Side-chain swaps in a minibinder against a Fuerstiella RanGAP

The binder covers an exposed strand edge, a short helix and the neighbouring loops of a Ran GTPase-activating protein (RanGAP) from Fuerstiella marisgermanici. Every structure and outcome described here comes from computational prediction, and none has been measured.

Target sequence: MRWPWGEGGLNCVQAMPALEMLYLDNSQISDESFSEFAANCSSSNPKLSAVFLENCAITDASKAALLQLVQHPSMSKLRLTGTKISRAVFEELFAAAPELSFSYGIGGGAEE

Starting binder, 71 residues: SSRFVVNLGGGYPPFVEGFSEEAFREISSRDALRFLRENARRNYEIARREGDEEAARRLRRAIEILERLLQ

In silico complex, binder last:
Amino acid sequence: MRWPWGEGGLNCVQAMPALEMLYLDNSQISDESFSEFAANCSSSNPKLSAVFLENCAITDASKAALLQLVQHPSMSKLRLTGTKISRAVFEELFAAAPELSFSYGIGGGAEE
Amino acid sequence: SSRFVVNLGGGYPPFVEGFSEEAFREISSRDALRFLRENARRNYEIARREGDEEAARRLRRAIEILERLLQ
Repeated sequence: MRWPWGEGGLNCVQAMPALEMLYLDNSQISDESFSEFAANCSSSNPKLSAVFLENCAITDASKAALLQLVQHPSMSKLRLTGTKISRAVFEELFAAAPELSFSYGIGGGAEE
Repeated sequence: SSRFVVNLGGGYPPFVEGFSEEAFREISSRDALRFLRENARRNYEIARREGDEEAARRLRRAIEILERLLQ
């Protein structure tokens, strides 16, 4: 089942100033809803340190949003495996925030 | 340690940590509190089915706090 609130679920996160980790794995968030979240997260979620986006369908249209997210002062981990982000965009993110713990690549495989 | 974690994904990891009453009191939106309660209830059922009693206990506590805040 998809999120019953979809973008509404992501909007609810903006009301959670103590939030430290956000799992969005396998969710159907759009580039647009992700962009809105990313633009507000440094002020709305000042303690947010990890975001997991595994197998989300966000695309290179989210490049600006991802750059905002990695600039968040508390951010330490960003998991992008299985997204539609190109290697070129990922390289820009890594260059902008080389100290973050990233994941990137083709998702859906079994892991040991 | 107590880390406030929210799972909006389609899979399981339960909220086995991060259920402090102080963190929940900072939530001013009743829609966000209702959303988090529904999310915690879903993960509570998953934790019970998987036999993860510690996660289930922590999620039950989170649900209780959220229910008080929603009264």

Binder residues 4 to 10 run alongside target residues 20 to 25, joined by backbone hydrogen bonds. The binder's second helix lies against target W5, G9, C12 and M16. Each trial swaps binder residues in the best design so far, initially the starting design, and is compared with it.

Trial 1 makes the swaps F4->Y/L8->I. Binder F4 rests against target M16, A18 and L19, and binder L8 against target G9, L10, L22 and L24. The variant scores far below the starting design. Backbone bonds at both positions survive, but Y4 loses M16, I8 loses G9 and L10, and binder V6 loses target L22. Looser nonpolar packing is a likely cause, though this trial cannot apportion it between the swaps.

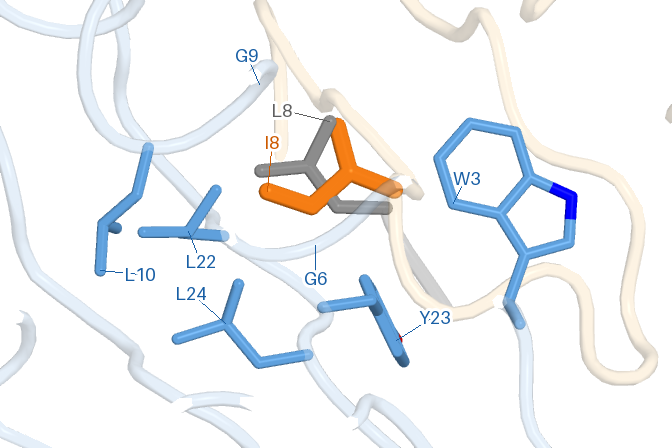
Binder L8->I near target G9, L10, L22 and L24, with the old side chain gray, the new one orange and target residues blue. Dashes in these pictures mark polar contacts in a single prediction; a bond that most other predictions lack is treated as absent in the text.

Trial 2 tests L8->Q/F35->W/R42->L. Binder L8 occupies its nonpolar patch, F35 touches target W5, G9 and C12, and R42 grazes target W3. The combination underperforms in silico. Q8 keeps L24 and reaches W3 but gives up G9, L10 and L22. Binder W35 trades G9 for M16, and L42 makes no lasting contact. A polar amide plausibly suits the leucine-rich patch poorly, although the other swaps may contribute.

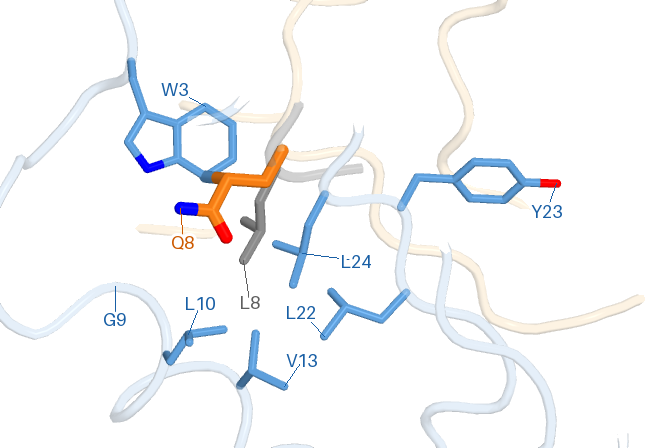
Binder L8->Q with target W3, L10, L22 and L24.

Trial 3 introduces F4->V/N39->A. The binder's F4 ring reaches target M16, while N39 has no steady partner. This design ranks lower. V4 keeps A18 and L19 but loses M16, A39 finds no partner, and binder G9 drops its backbone bond to target Y23. Valine may be too short to stand in for the ring.

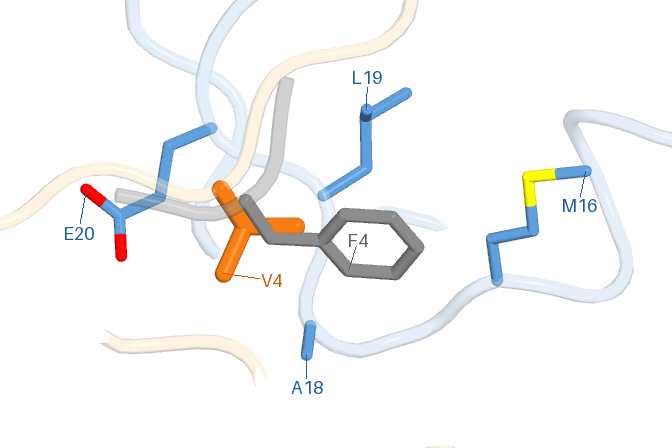
Binder F4->V with target M16, A18 and L19.

Trial 4 combines R3->M/D31->N. Binder R3 lies against target E20 and M21 and forms a salt bridge with E20, while D31 only brushes target C12. The prediction is essentially unchanged, and the starting design stays. M3 keeps the packing without the salt bridge, N31 still brushes C12, and binder S28 gains a backbone bond to target A15. The charge pair seems dispensable, unless that gain offsets its loss.

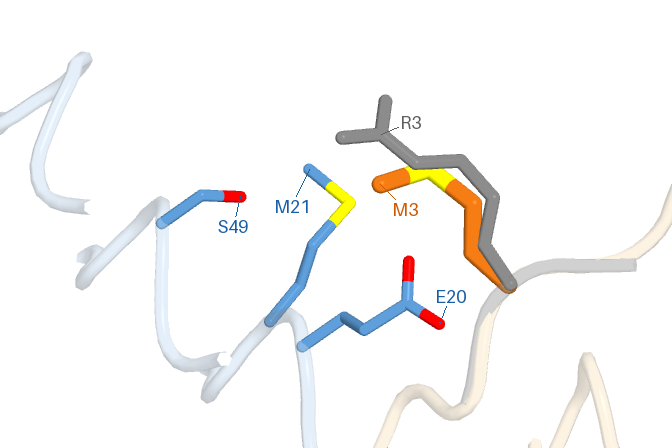
Binder R3->M with target E20 and M21.

Trial 5 is the single swap N39->M, at a second-helix position with no stable target contact. It is predicted to strengthen binding, and the variant becomes the best design so far. M39 settles against target W5, which binder L8 now touches too. Binder I27 and S28 engage target A15 through packing and a backbone bond, respectively. Methionine's long, flexible, nonpolar side chain probably covers a tryptophan surface that asparagine and alanine leave unused.

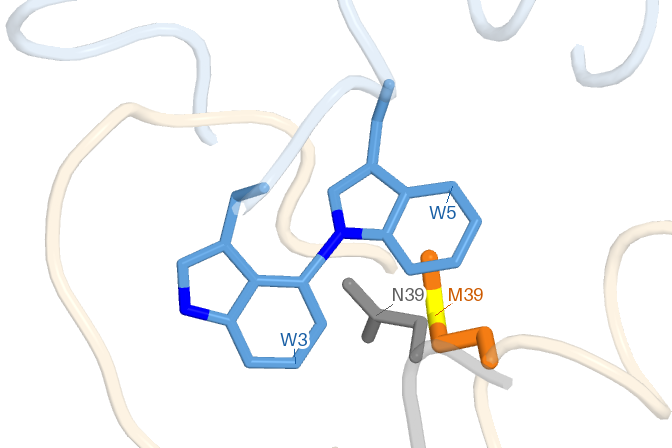
Binder N39->M with target W3 and W5.

Trial 6 applies L8->I alone. Binder L8 now touches target W5, G9, L10, L22 and L24. The variant comes out about level and is not kept. I8 preserves all these contacts and the backbone bond to target Y23, so either isomer appears to fit in this background. That casts suspicion on F4->Y in trial 1, although that design lacked M39.

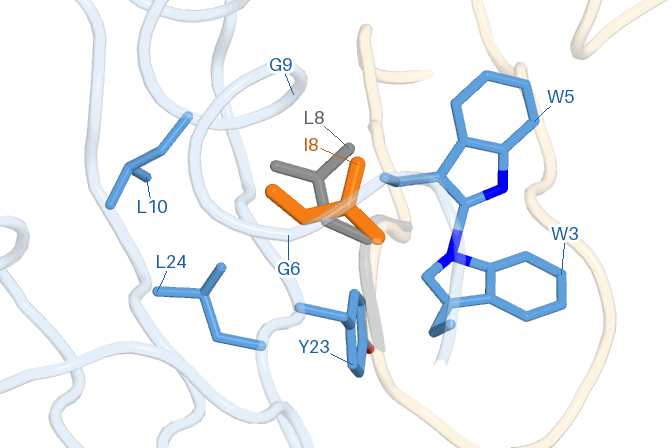
Binder L8->I with target W5, G9, L10 and L24.

Trial 7 makes the swaps R3->K/F4->T/L8->K. Binder R3 lies on target E20 and M21, while F4 and L8 fill the nonpolar patches on either side of the paired strand. The design falls far behind in the prediction. No reliable binding arrangement emerges, so new contacts cannot be read. Replacing the ring with a small polar group and putting a charge among target leucines are both plausible causes.

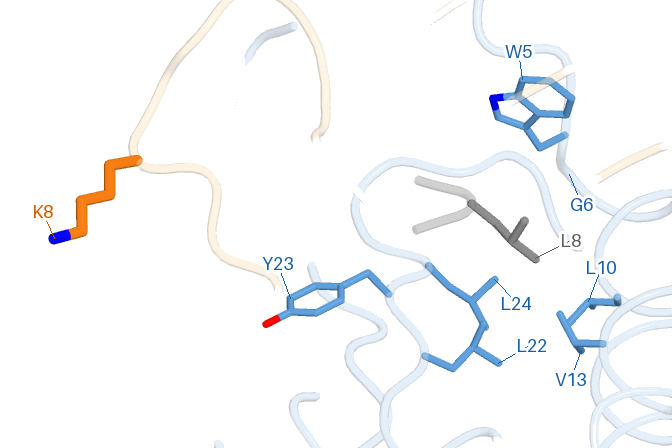
Binder L8->K, overlaid on the earlier design's pose, with target W5, L10, L22 and L24.

Trial 8 tries R3->K/I27->V/F35->M. Binder R3 touches target E20 and M21, I27 touches A15 and M16, and F35 touches W5, G9 and C12. The variant outperforms the best design so far in silico, and all three swaps are carried forward. K3 retains arginine's packing, V27 keeps only A15, and M35 keeps W5 and C12. Smaller or more flexible side chains may seat more easily, but the contacts do not explain the gain or single out a swap.

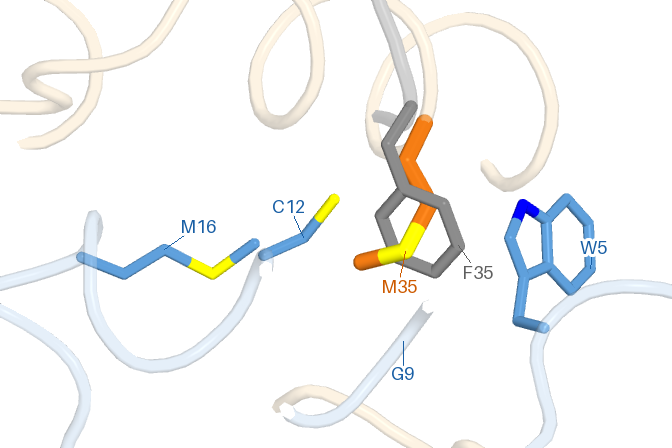
Binder F35->M with target W5, G9, C12 and M16.

Trial 9 pairs F19->W/E26->K. Binder F19 has no consistent target contact, and E26 leans on target P17. The pair ranks higher, and both swaps are kept. W19 stays off the interface, while K26 holds P17 despite lying near the like charge of target K47. Elsewhere, binder K3 forms a salt bridge with target E20 and binder R42 reaches target P4. The benefit may be an indirect shift in fit, and neither swap can be credited alone.

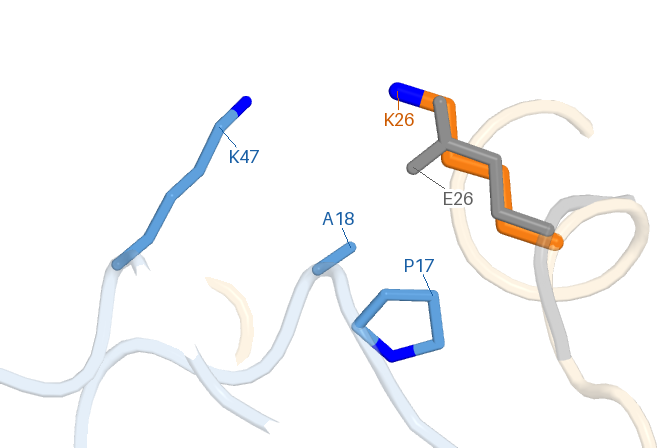
Binder E26->K with target P17, A18 and K47.

Trial 10 tests F15->E/S28->Y. Binder F15 makes only glancing contact with target Y23, and S28 bonds through its backbone to target A15. The result scores far below the best design so far, and the complex is no longer modelled with confidence. Glutamate may remove nonpolar support within the binder, or tyrosine may crowd a loop that runs close to the target.

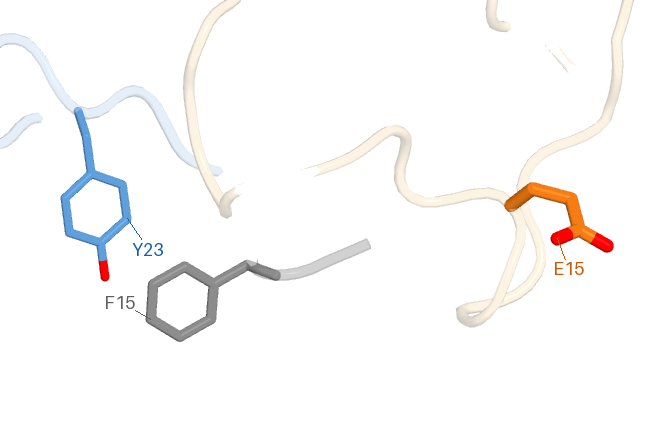
Binder F15->E, overlaid on the earlier design's pose, with target Y23.

Trial 11 changes only V6->A. Binder V6 sits in the paired strand, touching target L19 and L22 and forming backbone bonds with M21 and Y23. The swap is predicted to weaken binding greatly, leaving no dependable pose. Alanine has the same backbone groups, so the loss probably reflects its smaller nonpolar surface and weaker preference for strands.

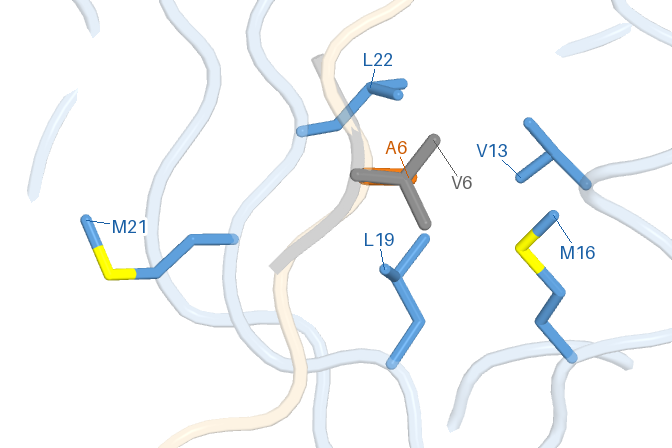
Binder V6->A with target L19, M21 and L22.

Trial 12 introduces F4->Y/L36->F. Binder F4 and L36 both touch target M16, and F4 also meets A18 and L19. The variant ranks far lower, and its placement on the target is uncertain. Enlarging both side chains may overcrowd the space around M16, though the share due to F36 is unknown.

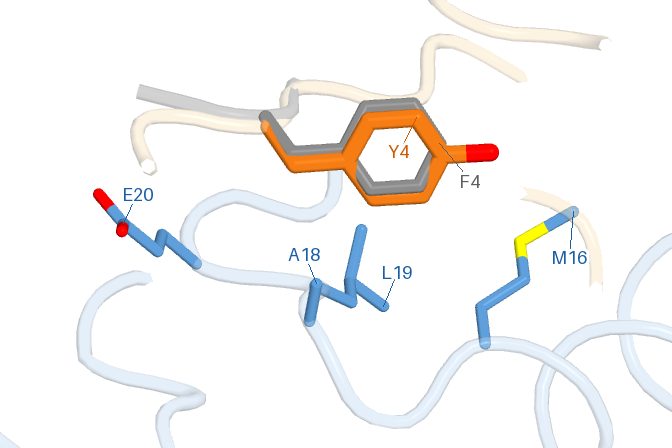
Binder F4->Y with target M16, A18 and L19.

Trial 13 makes the swaps V27->L/D31->W. Binder V27 rests on target A15, and D31 lies at the fringe of target C12. This design underperforms by a wide margin in silico and yields no trustworthy complex. Both replacements are larger, and the added bulk may hold the binder away from the target helix.

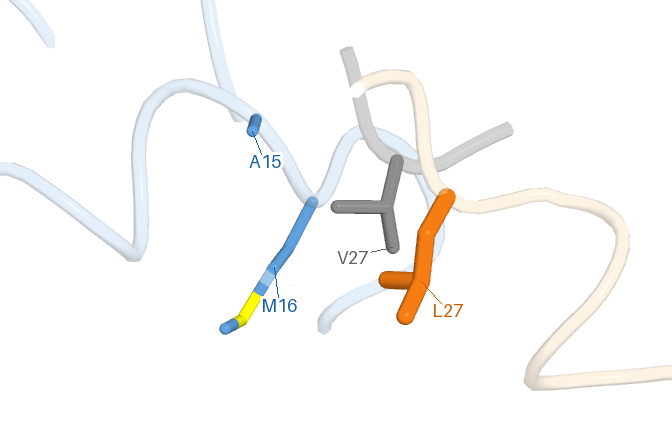
Binder V27->L with target A15 and M16.

Trial 14 tries V27->L/D31->Y, replacing the same binder residues beside target A15 and C12. It also comes out far behind, again without a credible pose. Isoleucine and valine both fit at position 27, as do aspartate and asparagine at 31. Leucine's different branching, a large ring at 31, or both could therefore be responsible.

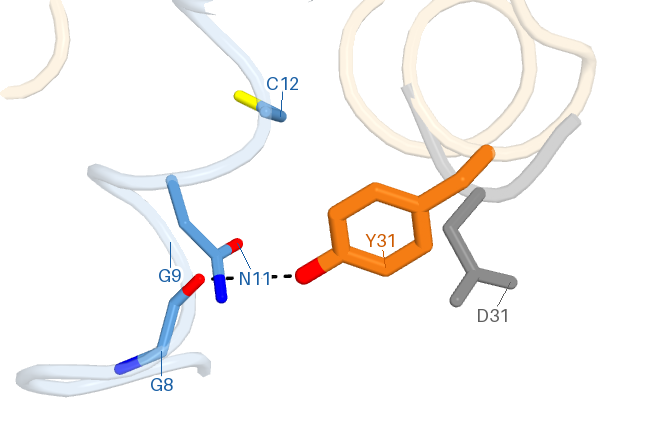
Binder D31->Y with target G9, N11 and C12.

Trial 15 combines S28->Y/M35->F. Binder S28 makes the backbone bond to target A15, and M35 now covers target W5, G9 and C12. Predicted binding is much weaker, with no well-defined pose. Phenylalanine occupied position 35 in earlier designs that docked, whereas Y28 also appeared in trial 10. Tyrosine is thus the likelier cause, although it is never tested alone.

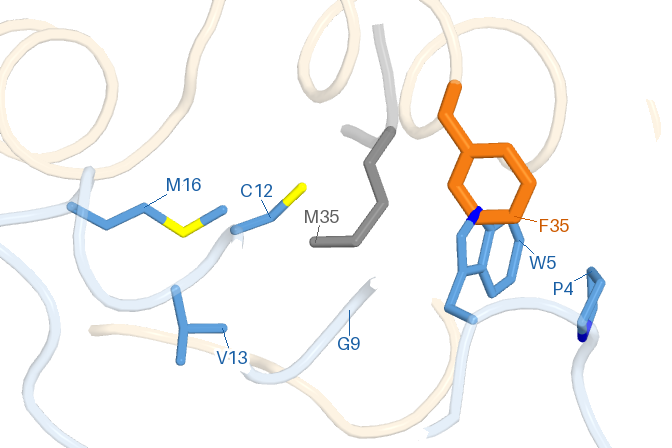
Binder M35->F, overlaid on the earlier design's pose, with target W5, G9 and C12.

Trial 16 is M35->T, at the binder position that spans target W5, G9 and C12. The variant scores below the best design so far. T35 keeps only W5. The short, polar threonine apparently cannot reach the target helix as methionine and the aromatic residues do, and it is also less suited to the binder's own helix.

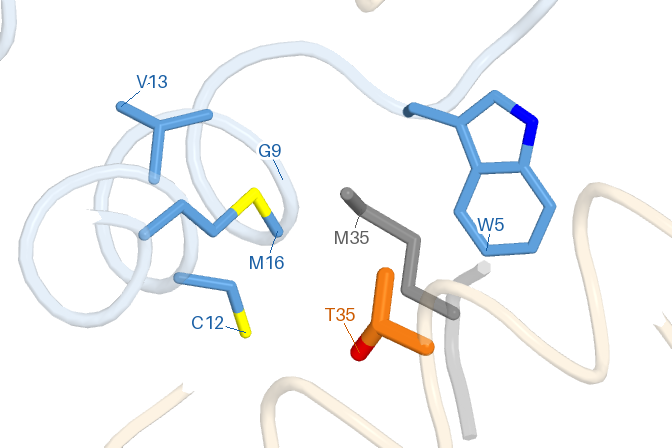
Binder M35->T with target W5, G9 and C12.

Trial 17 applies F4->Y alone, where the binder's ring meets target M16, A18 and L19. The variant ranks far lower. Y4 keeps its backbone pairing with target E20 and M21 but loses M16, while binder K26 and V27 lose target P17 and A15. The added hydroxyl probably fits this nonpolar site poorly and displaces the nearby loop. This swap could account for much of the loss in trials 1 and 12.

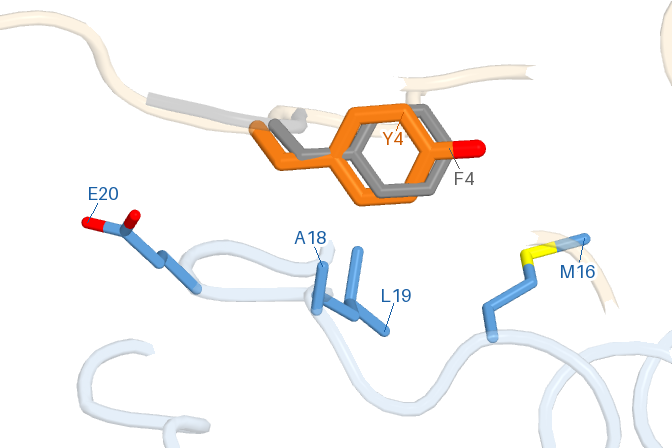
Binder F4->Y with target M16, A18, L19 and E20.

The best design overall is that of trial 9, which carries R3->K/F19->W/E26->K/I27->V/F35->M/N39->M. It ranks far above the starting design, and its interface is predicted with confidence.

Final binder: SSKFVVNLGGGYPPFVEGWSEEAFRKVSSRDALRMLREMARRNYEIARREGDEEAARRLRRAIEILERLLQ

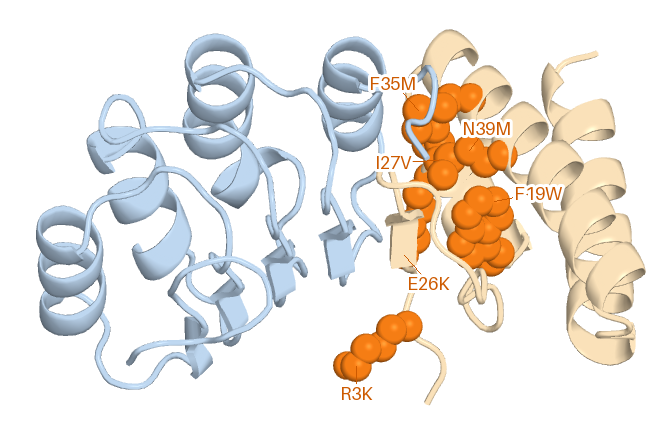
The final complex, with the target pale blue, the binder pale orange and side chains that differ from the start as orange spheres.

The predictions favor a binder that pairs its backbone with target E20 to Y23 and supports that pairing with nonpolar side chains. These are phenylalanine at binder position 4 against target M16, A18 and L19, valine at 6 against L19 and L22, and leucine or isoleucine at 8 against L10, L22 and L24. On the binder's second helix, they favor methionine at 39 against target W5 and a long nonpolar residue such as methionine at 35, spanning W5, G9 and C12. Binder position 3 appears more tolerant, accepting lysine, arginine or methionine beside target E20.

The clearest swaps to avoid, each tested alone, are tyrosine at binder position 4, alanine at 6 and threonine at 35. Evidence from combined swaps also argues, less firmly, against small residues at 4, polar or charged residues at 8, leucine at 27, and large rings at 28 and 31, where the binder passes close to target A15 and C12.